User: The target is a pyridoxamine 5'-phosphate oxidase family protein from Nocardioides: MAARERALVELATDACWGLLQGSRVGLLAWTAPDGPTVRPVNLAVAGRTITFRTAAGSAMTQQVDDSLVALQVGATDGVERTGWSVLVRGTASVSFSSEEASPAEPWLRGARPVTVTVHAREVTGRVLVDDEGQIPHG

The starting design is a 64-residue minibinder: PPPPSQRFRVLLILLRSLVRNGMDPERVREGLARAFRRSPSDVERLFREVREAMRRLLGIRPFD

Predicted complex (target, then binder):
Amino acid sequence: MAARERALVELATDACWGLLQGSRVGLLAWTAPDGPTVRPVNLAVAGRTITFRTAAGSAMTQQVDDSLVALQVGATDGVERTGWSVLVRGTASVSFSSEEASPAEPWLRGARPVTVTVHAREVTGRVLVDDEGQIPHG
Amino acid sequence: PPPPSQRFRVLLILLRSLVRNGMDPERVREGLARAFRRSPSDVERLFREVREAMRRLLGIRPFD
């Protein structure tokens, strides 16, 4: 391999969870009747518990309960040409509650909120490493 | 697991991303510390060093 090529480095599970715990937005993916669907969600990650809130009447609420989902968080840097991503694969469950939307949840204003919990079954992550710093290895 | 020199480069990439994206290092430090075989305080020190280095190199600002 040329020393100038980029590499994808697998992240350890603890790093994946750290990055999830530090992330505020993720992309939730699931299979809808009309095909694969992806939507941004505002995450709350406490320990290894991943939740977010959405509107009770939304298509997401109707489609993800007790279903396979994926959740991705990540970031890229176009200048440094590096990046990282964490992928969670698992199932989601929806919990209906009488809790009102808080002022910190403007996307829920006027809607009855539900909480979605993502039950992680597999967590993987990768970092794109810039080859500029490659050190020759004997 | 990646070799030690690659592990450090990966940690630096992640720390730079935390700085650029305004991610709270306190929320990620325990996971990074375990994954990269460092103390949580060492991860916080490295974060501060990366932030300062990025500020000096690019002349751009920080945030705080």

How does it sit on the target?

Model: All structures and binding outcomes here are computed predictions, not assay measurements. On binder helix 1, Gln6, Val10 and Ile13 lie against target strands bearing Val9, Thr82, Val127 and Val129, while Leu14 meets target Leu19, Trp84 and Val127. Binder Ser17 hydrogen-bonds to target Trp84, and Arg20 forms a salt bridge with target Asp77.

In the following loop, Met23 touches target Gly22 and Trp84. Binder helix 2 then sets Arg27, Val28, Leu32, Arg34 and Ala35 along the target helix carrying Asp14, Ala15, Gly18 and Gln21.

User: Is the binder mutant with Ile13Val, Ile60Val and Asp64Gln worth pursuing for binding?

Model: No, it is predicted to bind worse. Valine, a carbon shorter than isoleucine, still reaches target Thr82 and Val127 from position 13 but loses Val129. Binder positions 60 and 64 have no lasting contact either way, so Ile13Val is the likeliest cause, though it isn't isolated here.

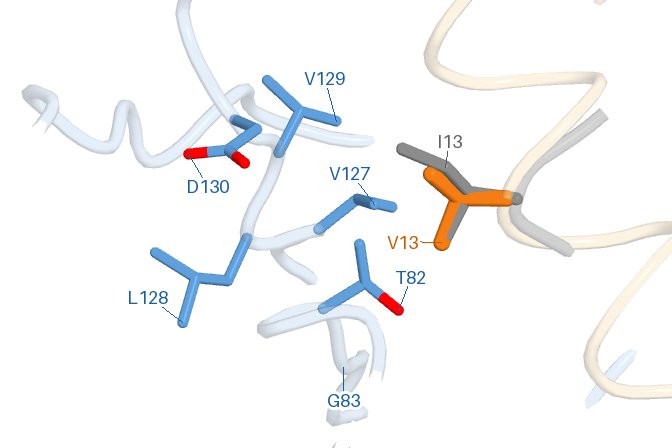
Ile13Val near target Thr82, Val127 and Val129, with the old side chain gray, the new one orange and target residues blue. Each close-up shows one of several predicted models, with close polar atoms joined by dashes; only those that persist from model to model count as bonds in the text.

User: Summarise the binding consequence of Gln6Glu.

Model: Essentially unaltered binding is predicted. Both side chains, similar in size, rest against target Val9, and the added charge seems to matter little. The starting sequence remains the working design.

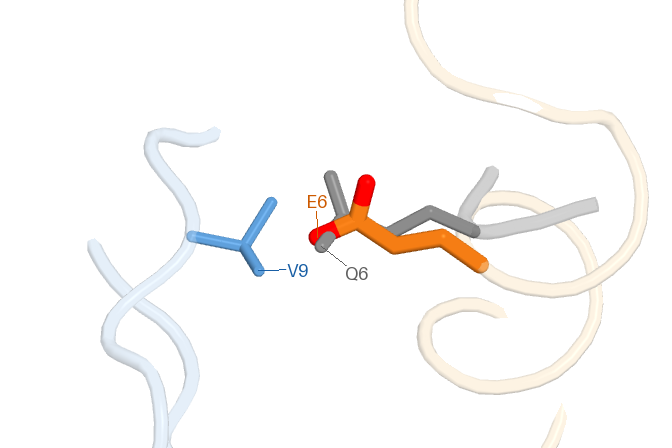
Gln6Glu beside target Val9.

User: If you tried Ile13Phe, Ser17Thr and Arg20Ser, what would you anticipate?

Model: A large decline in predicted binding, with no reliable placement of the binder. Phenylalanine may crowd target Thr82 and Val127, threonine may disturb the hydrogen bond to target Trp84, and serine cannot keep the salt bridge to target Asp77. Their effects can't be separated.

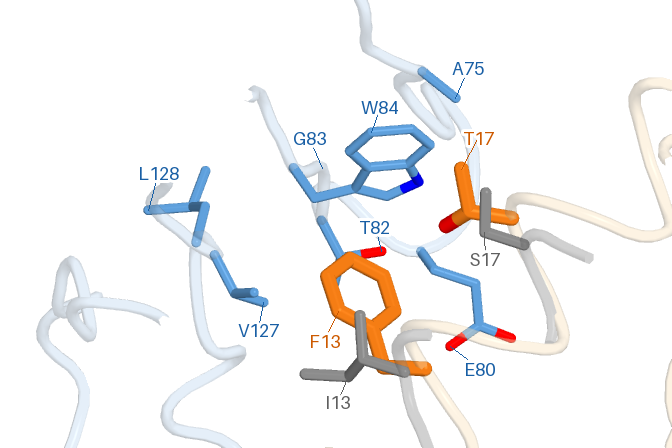
Ile13Phe and Ser17Thr overlaid on the working design's pose, near target Thr82, Trp84 and Val127.

User: If we make Pro3Ser, do we lose affinity?

Model: Yes, predicted affinity falls. Neither residue holds on to the target from this position in the binder's opening loop, so contacts don't explain the drop.

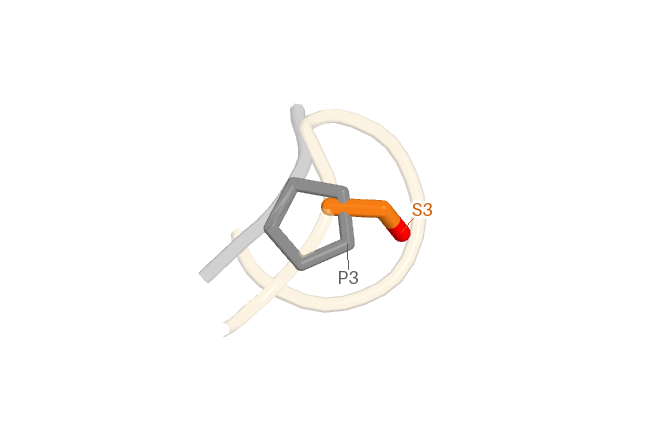
Pro3Ser, with no target residue close enough to draw.

User: Is the Glu30Ala mutant worth pursuing?

Model: Yes, it is predicted to bind better and becomes the working design. Position 30, on helix 2, has no stable target contact before or after, but binder Val28 now reaches target Leu19. Alanine favors helices and may help this one settle.

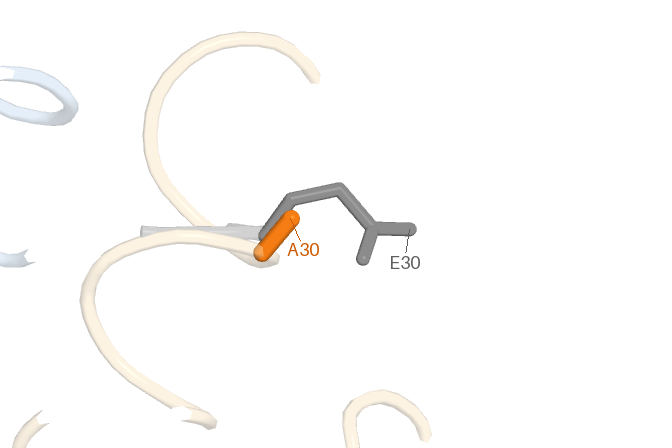
Glu30Ala, with no target residue nearby.

User: Summarise the effect of Arg9Ala, Arg27Tyr and Arg34Ser.

Model: Greatly reduced binding is predicted, and the mutant's position is uncertain. In the working design, Arg9 hydrogen-bonds to the target backbone at Asp130, Arg27 does so at Gln21 and Val45, and Arg34 pairs with target Asp14. The replacements lack arginine's charge and flexible reach, which probably costs these polar anchors.

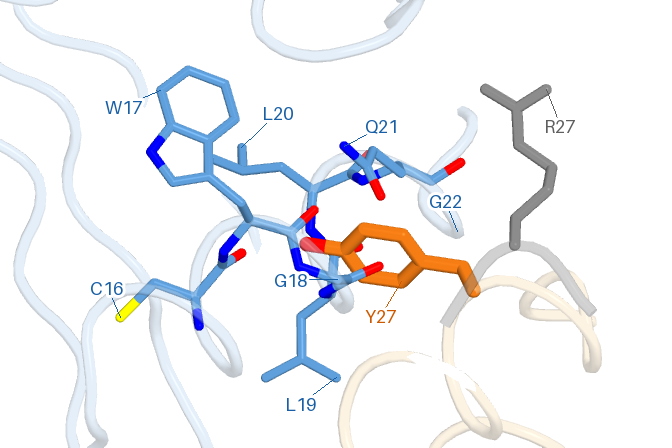
Arg27Tyr overlaid on the working design's pose, near target Gly18, Gln21 and Gly22.

User: What would you anticipate from Ile13Val alone?

Model: A decline in computed binding. This time valine touches target Thr82, Val127 and Val129 just as isoleucine does, so no lost partner accounts for it. The smaller side chain may fit less snugly in this design.

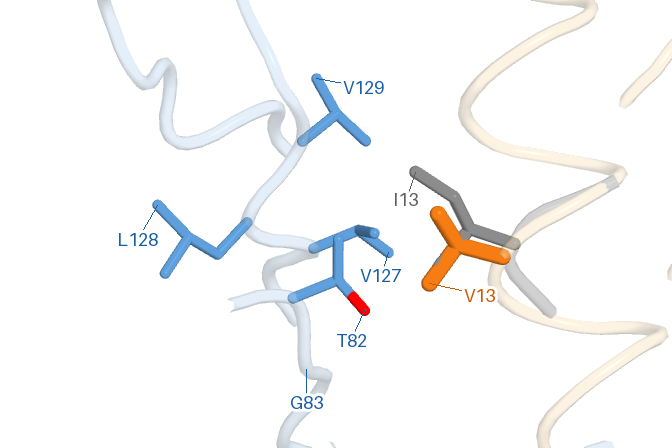
Ile13Val beside target Thr82, Val127 and Val129.

User: If we make Arg20Leu, do we lose affinity?

Model: Yes, modelled affinity falls. Arg20, on helix 1, forms salt bridges with target Asp77 and Glu80, whereas uncharged leucine only grazes Asp77. Binder Arg16 takes up a bridge to Asp77, apparently without making up the difference.

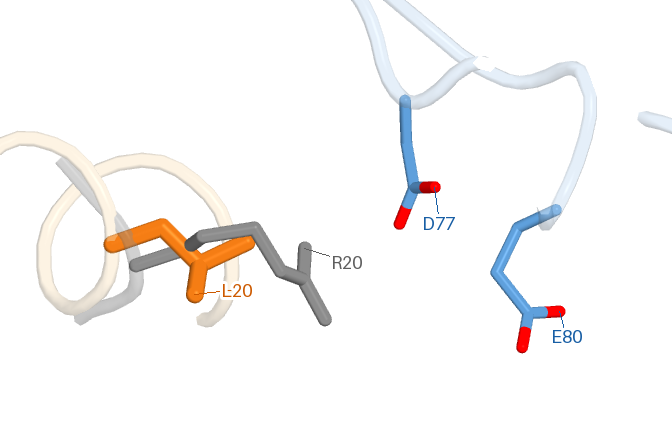
Arg20Leu beside target Asp77 and Glu80.

User: Is Val28Leu worth pursuing for binding?

Model: No, it is predicted to bind far worse, with no dependable bound arrangement. Binder Val28 fits against target Gly18 and Leu19. Glycine lets helices approach closely, which probably leaves too little room for the longer leucine.

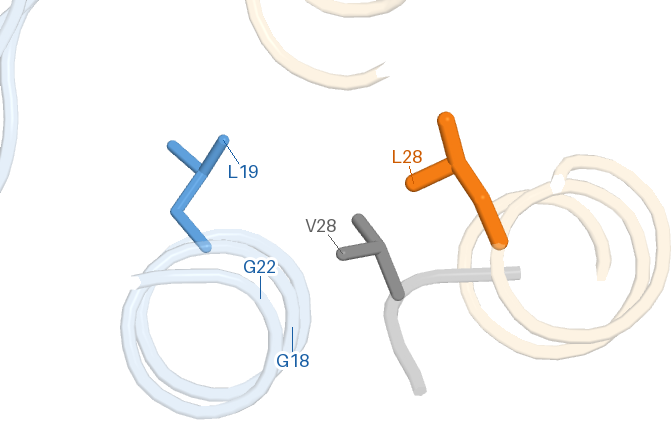
Val28Leu facing target Gly18, Leu19 and Gly22.

User: Summarise the consequence of Arg9Gln, Leu14Met and Asp24Phe.

Model: Sharply reduced binding is expected, and the new contacts can't be assigned. Beforehand, Arg9 bonds to the backbone of target Asp130, Leu14 nestles among target Leu19, Trp84 and Val127, and Asp24 brushes target Gly22. Losing a charge, altering hydrophobic packing or adding a ring to the loop could each contribute.

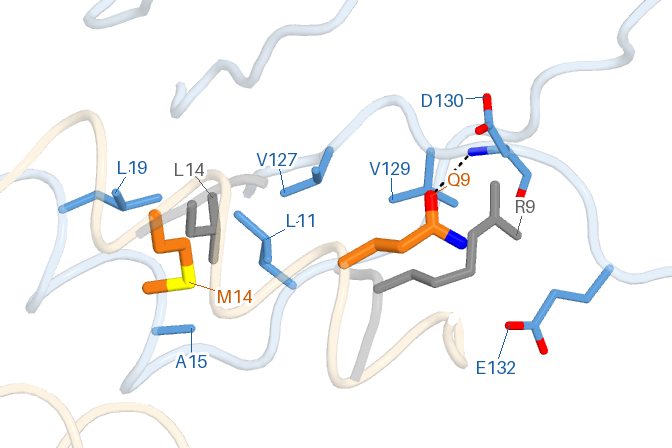
Leu14Met and Arg9Gln near target Leu19, Val127, Val129 and Asp130.

User: If you tried Ile13Val with Ala35Gly, what would you anticipate?

Model: A steep decline in predicted binding, without a trustworthy pose. Ile13 covers target Thr82, Val127 and Val129, and Ala35 meets target Asp14 and Ala15. Trimming both may loosen the two binder helices, but the glycine's share is unknown.

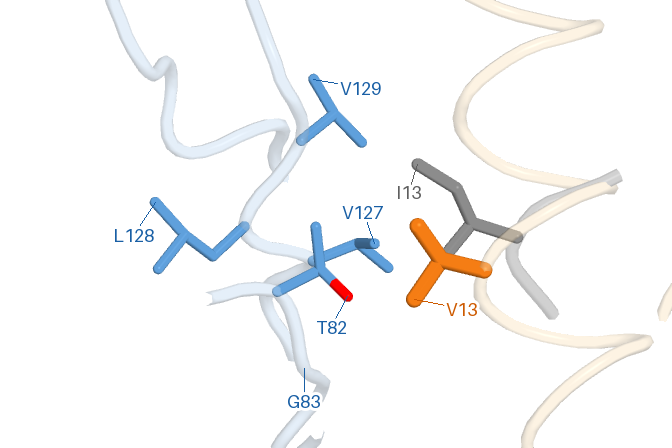
Ile13Val near target Thr82, Val127 and Val129.

User: If we make Pro3Ser with Ala30 in place, do we lose affinity?

Model: Yes, computed affinity falls again. Neither proline nor serine engages the target consistently, so the cause remains unclear.

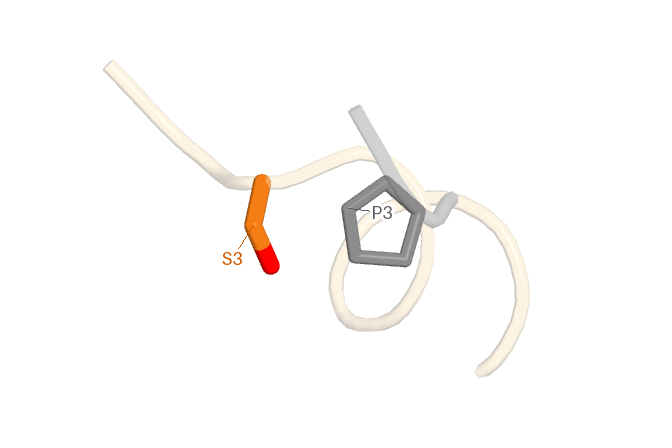
Pro3Ser, with the old binder overlaid on the new pose and no target residue nearby.

User: Is the mutant with Val10Ala and Ala35Gly worth pursuing?

Model: Yes, it is predicted to bind far better, and both replacements enter the working design. Ala10 keeps valine's partners, target Val9 and Val127, while Gly35 only skims target Ala12, Asp14 and Ala15. Binder Phe36 gains packing against target Leu11, and binder Gln6 eases off target Val9.

The smaller residues may let the binder reseat and bring that ring into contact. Since Ala35Gly fares badly alongside Ile13Val, glycine can't take the credit alone.

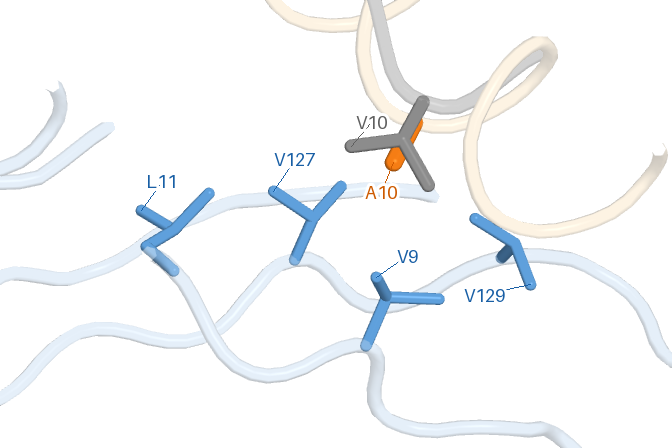
Val10Ala among target Val9, Leu11, Val127 and Val129.

User: Summarise the binding consequence of Ser17Val with Gly31Glu.

Model: Much weaker binding is predicted, with no convincing placement. Valine lacks the hydroxyl that Ser17 can offer target Trp84. Binder Gly31 lies close enough to target Ala15 for their backbones to hydrogen-bond, so glutamate may not fit, and it would bring negative charge near target Asp14.

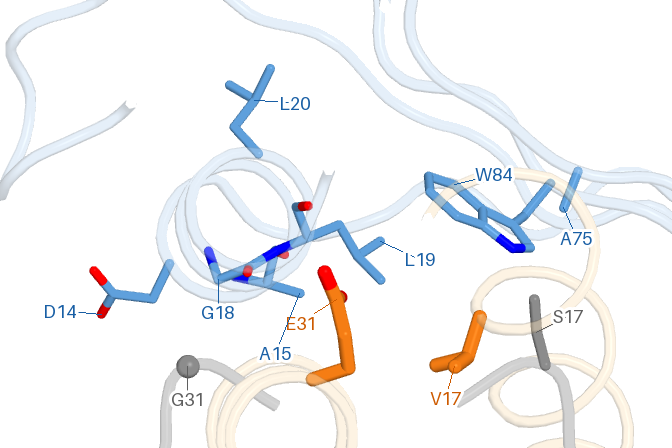
Ser17Val and Gly31Glu overlaid on the working design's pose, near target Asp14, Ala15 and Trp84.

User: What outcome would you anticipate from Gln6Thr with Phe36Gln?

Model: A large decline in modelled binding, leaving the pose unresolved. Gln6 makes only glancing contact around target Val9 and Val129, whereas Phe36 rests against target Leu11. Swapping that hydrophobic ring for a polar amide is the likelier cause, though neither replacement is tested alone.

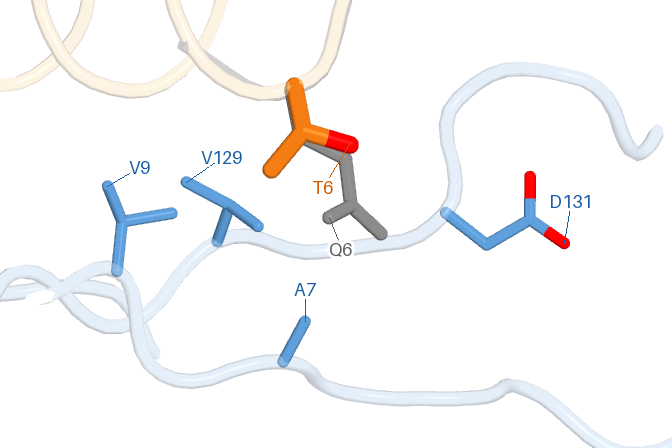
Gln6Thr near target Ala7, Val9, Val129 and Asp131.

User: If we make Ile13Val, Leu18Val and Arg55Tyr, do we lose affinity?

Model: No, predicted affinity rises, and all three join the working design. Val13 keeps target Thr82 and Val127 but loses Val129, while binder positions 18 and 55 stay off the interface. Elsewhere, binder Arg16 gains a salt bridge to target Glu80, Ser17 settles against target Trp84, and Val28 loses target Leu19.

Ile13Val alone is unfavorable in the earlier design, so its companions or the reseated interface may offset its cost.

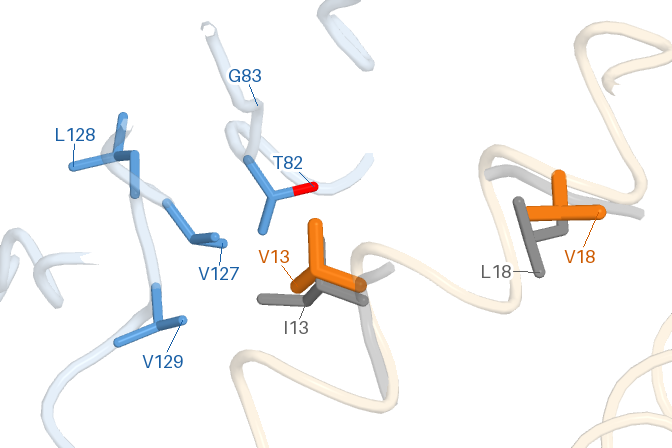
Ile13Val and Leu18Val, shown with target Thr82, Val127 and Val129.

User: Is the mutant with Val43Ile, Phe47Tyr and Arg51Ala worth pursuing?

Model: Not for binding, which is predicted to stay about the same. These helix 3 positions make no sustained target contact before or after, and the replacements aren't kept.

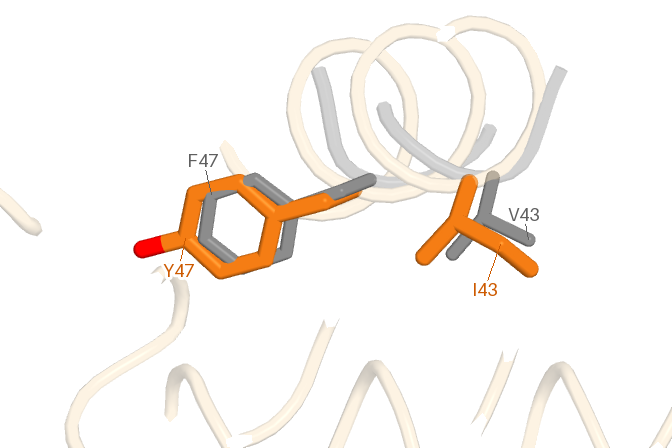
Val43Ile and Phe47Tyr, with no target residue in range.

User: Summarise the effect of Pro3Ser with Val19Ile.

Model: Computed binding is essentially unaltered, so the working design stands. Neither position holds the target in either form. Binder Pro2 picks up target Val9, without evident benefit.

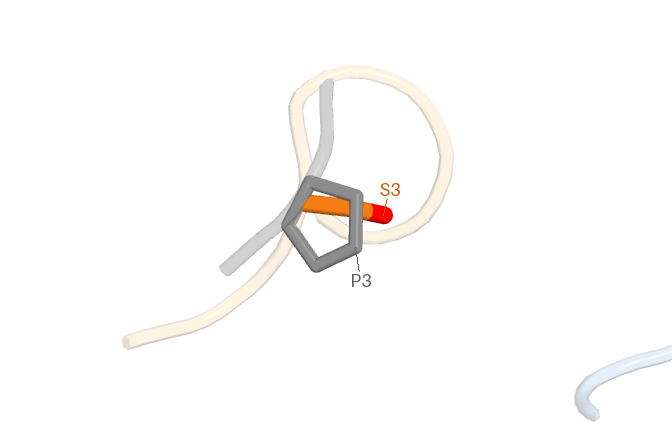
Pro3Ser, with no target residue near enough to show.

User: If you tried Pro3Ser, Met23Leu and Leu57Arg, what would you anticipate?

Model: An improvement in predicted binding, so all three are carried forward. Leu57, on helix 3, has no regular target partner, but Arg57 forms a salt bridge with target Glu80 as binder Arg16 gives its own up. Leu23 retains methionine's contacts with target Gly22 and Trp84 and loses Leu19.

Ser3 stays unengaged, and binder Pro2 again meets target Val9. The new bridge is a plausible source of the gain, but no mutant isolates it.

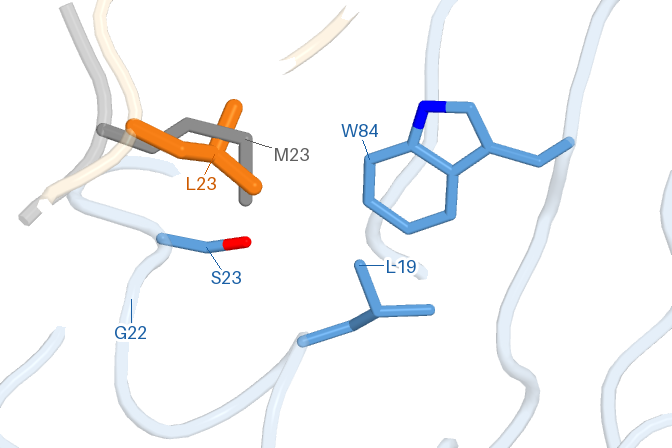
Met23Leu beside target Leu19, Gly22, Ser23 and Trp84.

User: Which design is best overall?

Model: This latest working design, predicted to bind far better than the start and with a confidently modelled interface: PPSPSQRFRALLVLLRSVVRNGLDPERVRAGLARGFRRSPSDVERLFREVREAMYRRLGIRPFD

It carries Pro3Ser, Val10Ala, Ile13Val, Leu18Val, Met23Leu, Glu30Ala, Ala35Gly, Arg55Tyr and Leu57Arg.

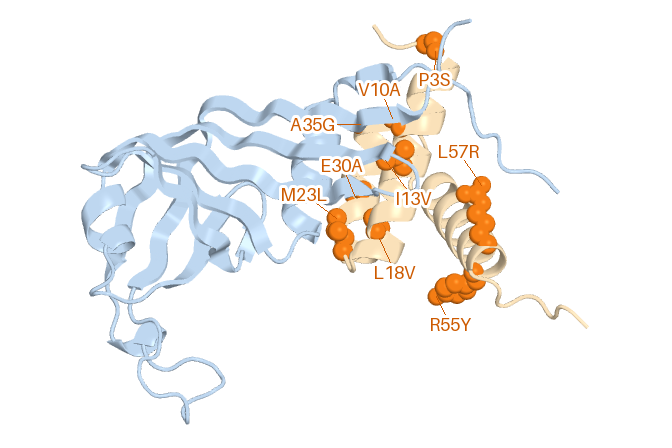
The whole final complex, with the target pale blue, the binder pale orange and side chains that differ from the start as orange spheres.

User: What does this target want from a binder?

Model: The predictions favor a closely fitted hydrophobic center. On helix 1, compact Ala10 and aliphatic residues at 13 and 14 gather around target Val127, while Ser17 hydrogen-bonds to target Trp84 and the loop's Leu23 leans on the same ring. Helix 2 appears to need small residues facing the target helix, namely Val28, Gly31 and, together with Ala10, Gly35. Its larger Leu32 and Phe36 cover target Leu11, Ala15 and Leu19.

Around that center, they favor arginines facing acidic groups and exposed backbone: Arg9 at target Asp130 and Asp131, Arg27 at target Gln21 and Val45, Arg34 at target Asp14, and Arg57 at target Glu80.

Single replacements argue against leucine at binder position 28, and also at 20, although Arg20's salt bridges don't persist in the final model. Valine at 13 and serine at 3 are unfavorable alone and appear in improved designs only with other changes. Less certainly, because the replacements come in groups, the predictions favor avoiding bulk at 13 and 31, a polar residue at 36, and the loss of Ser17 or the interface arginines.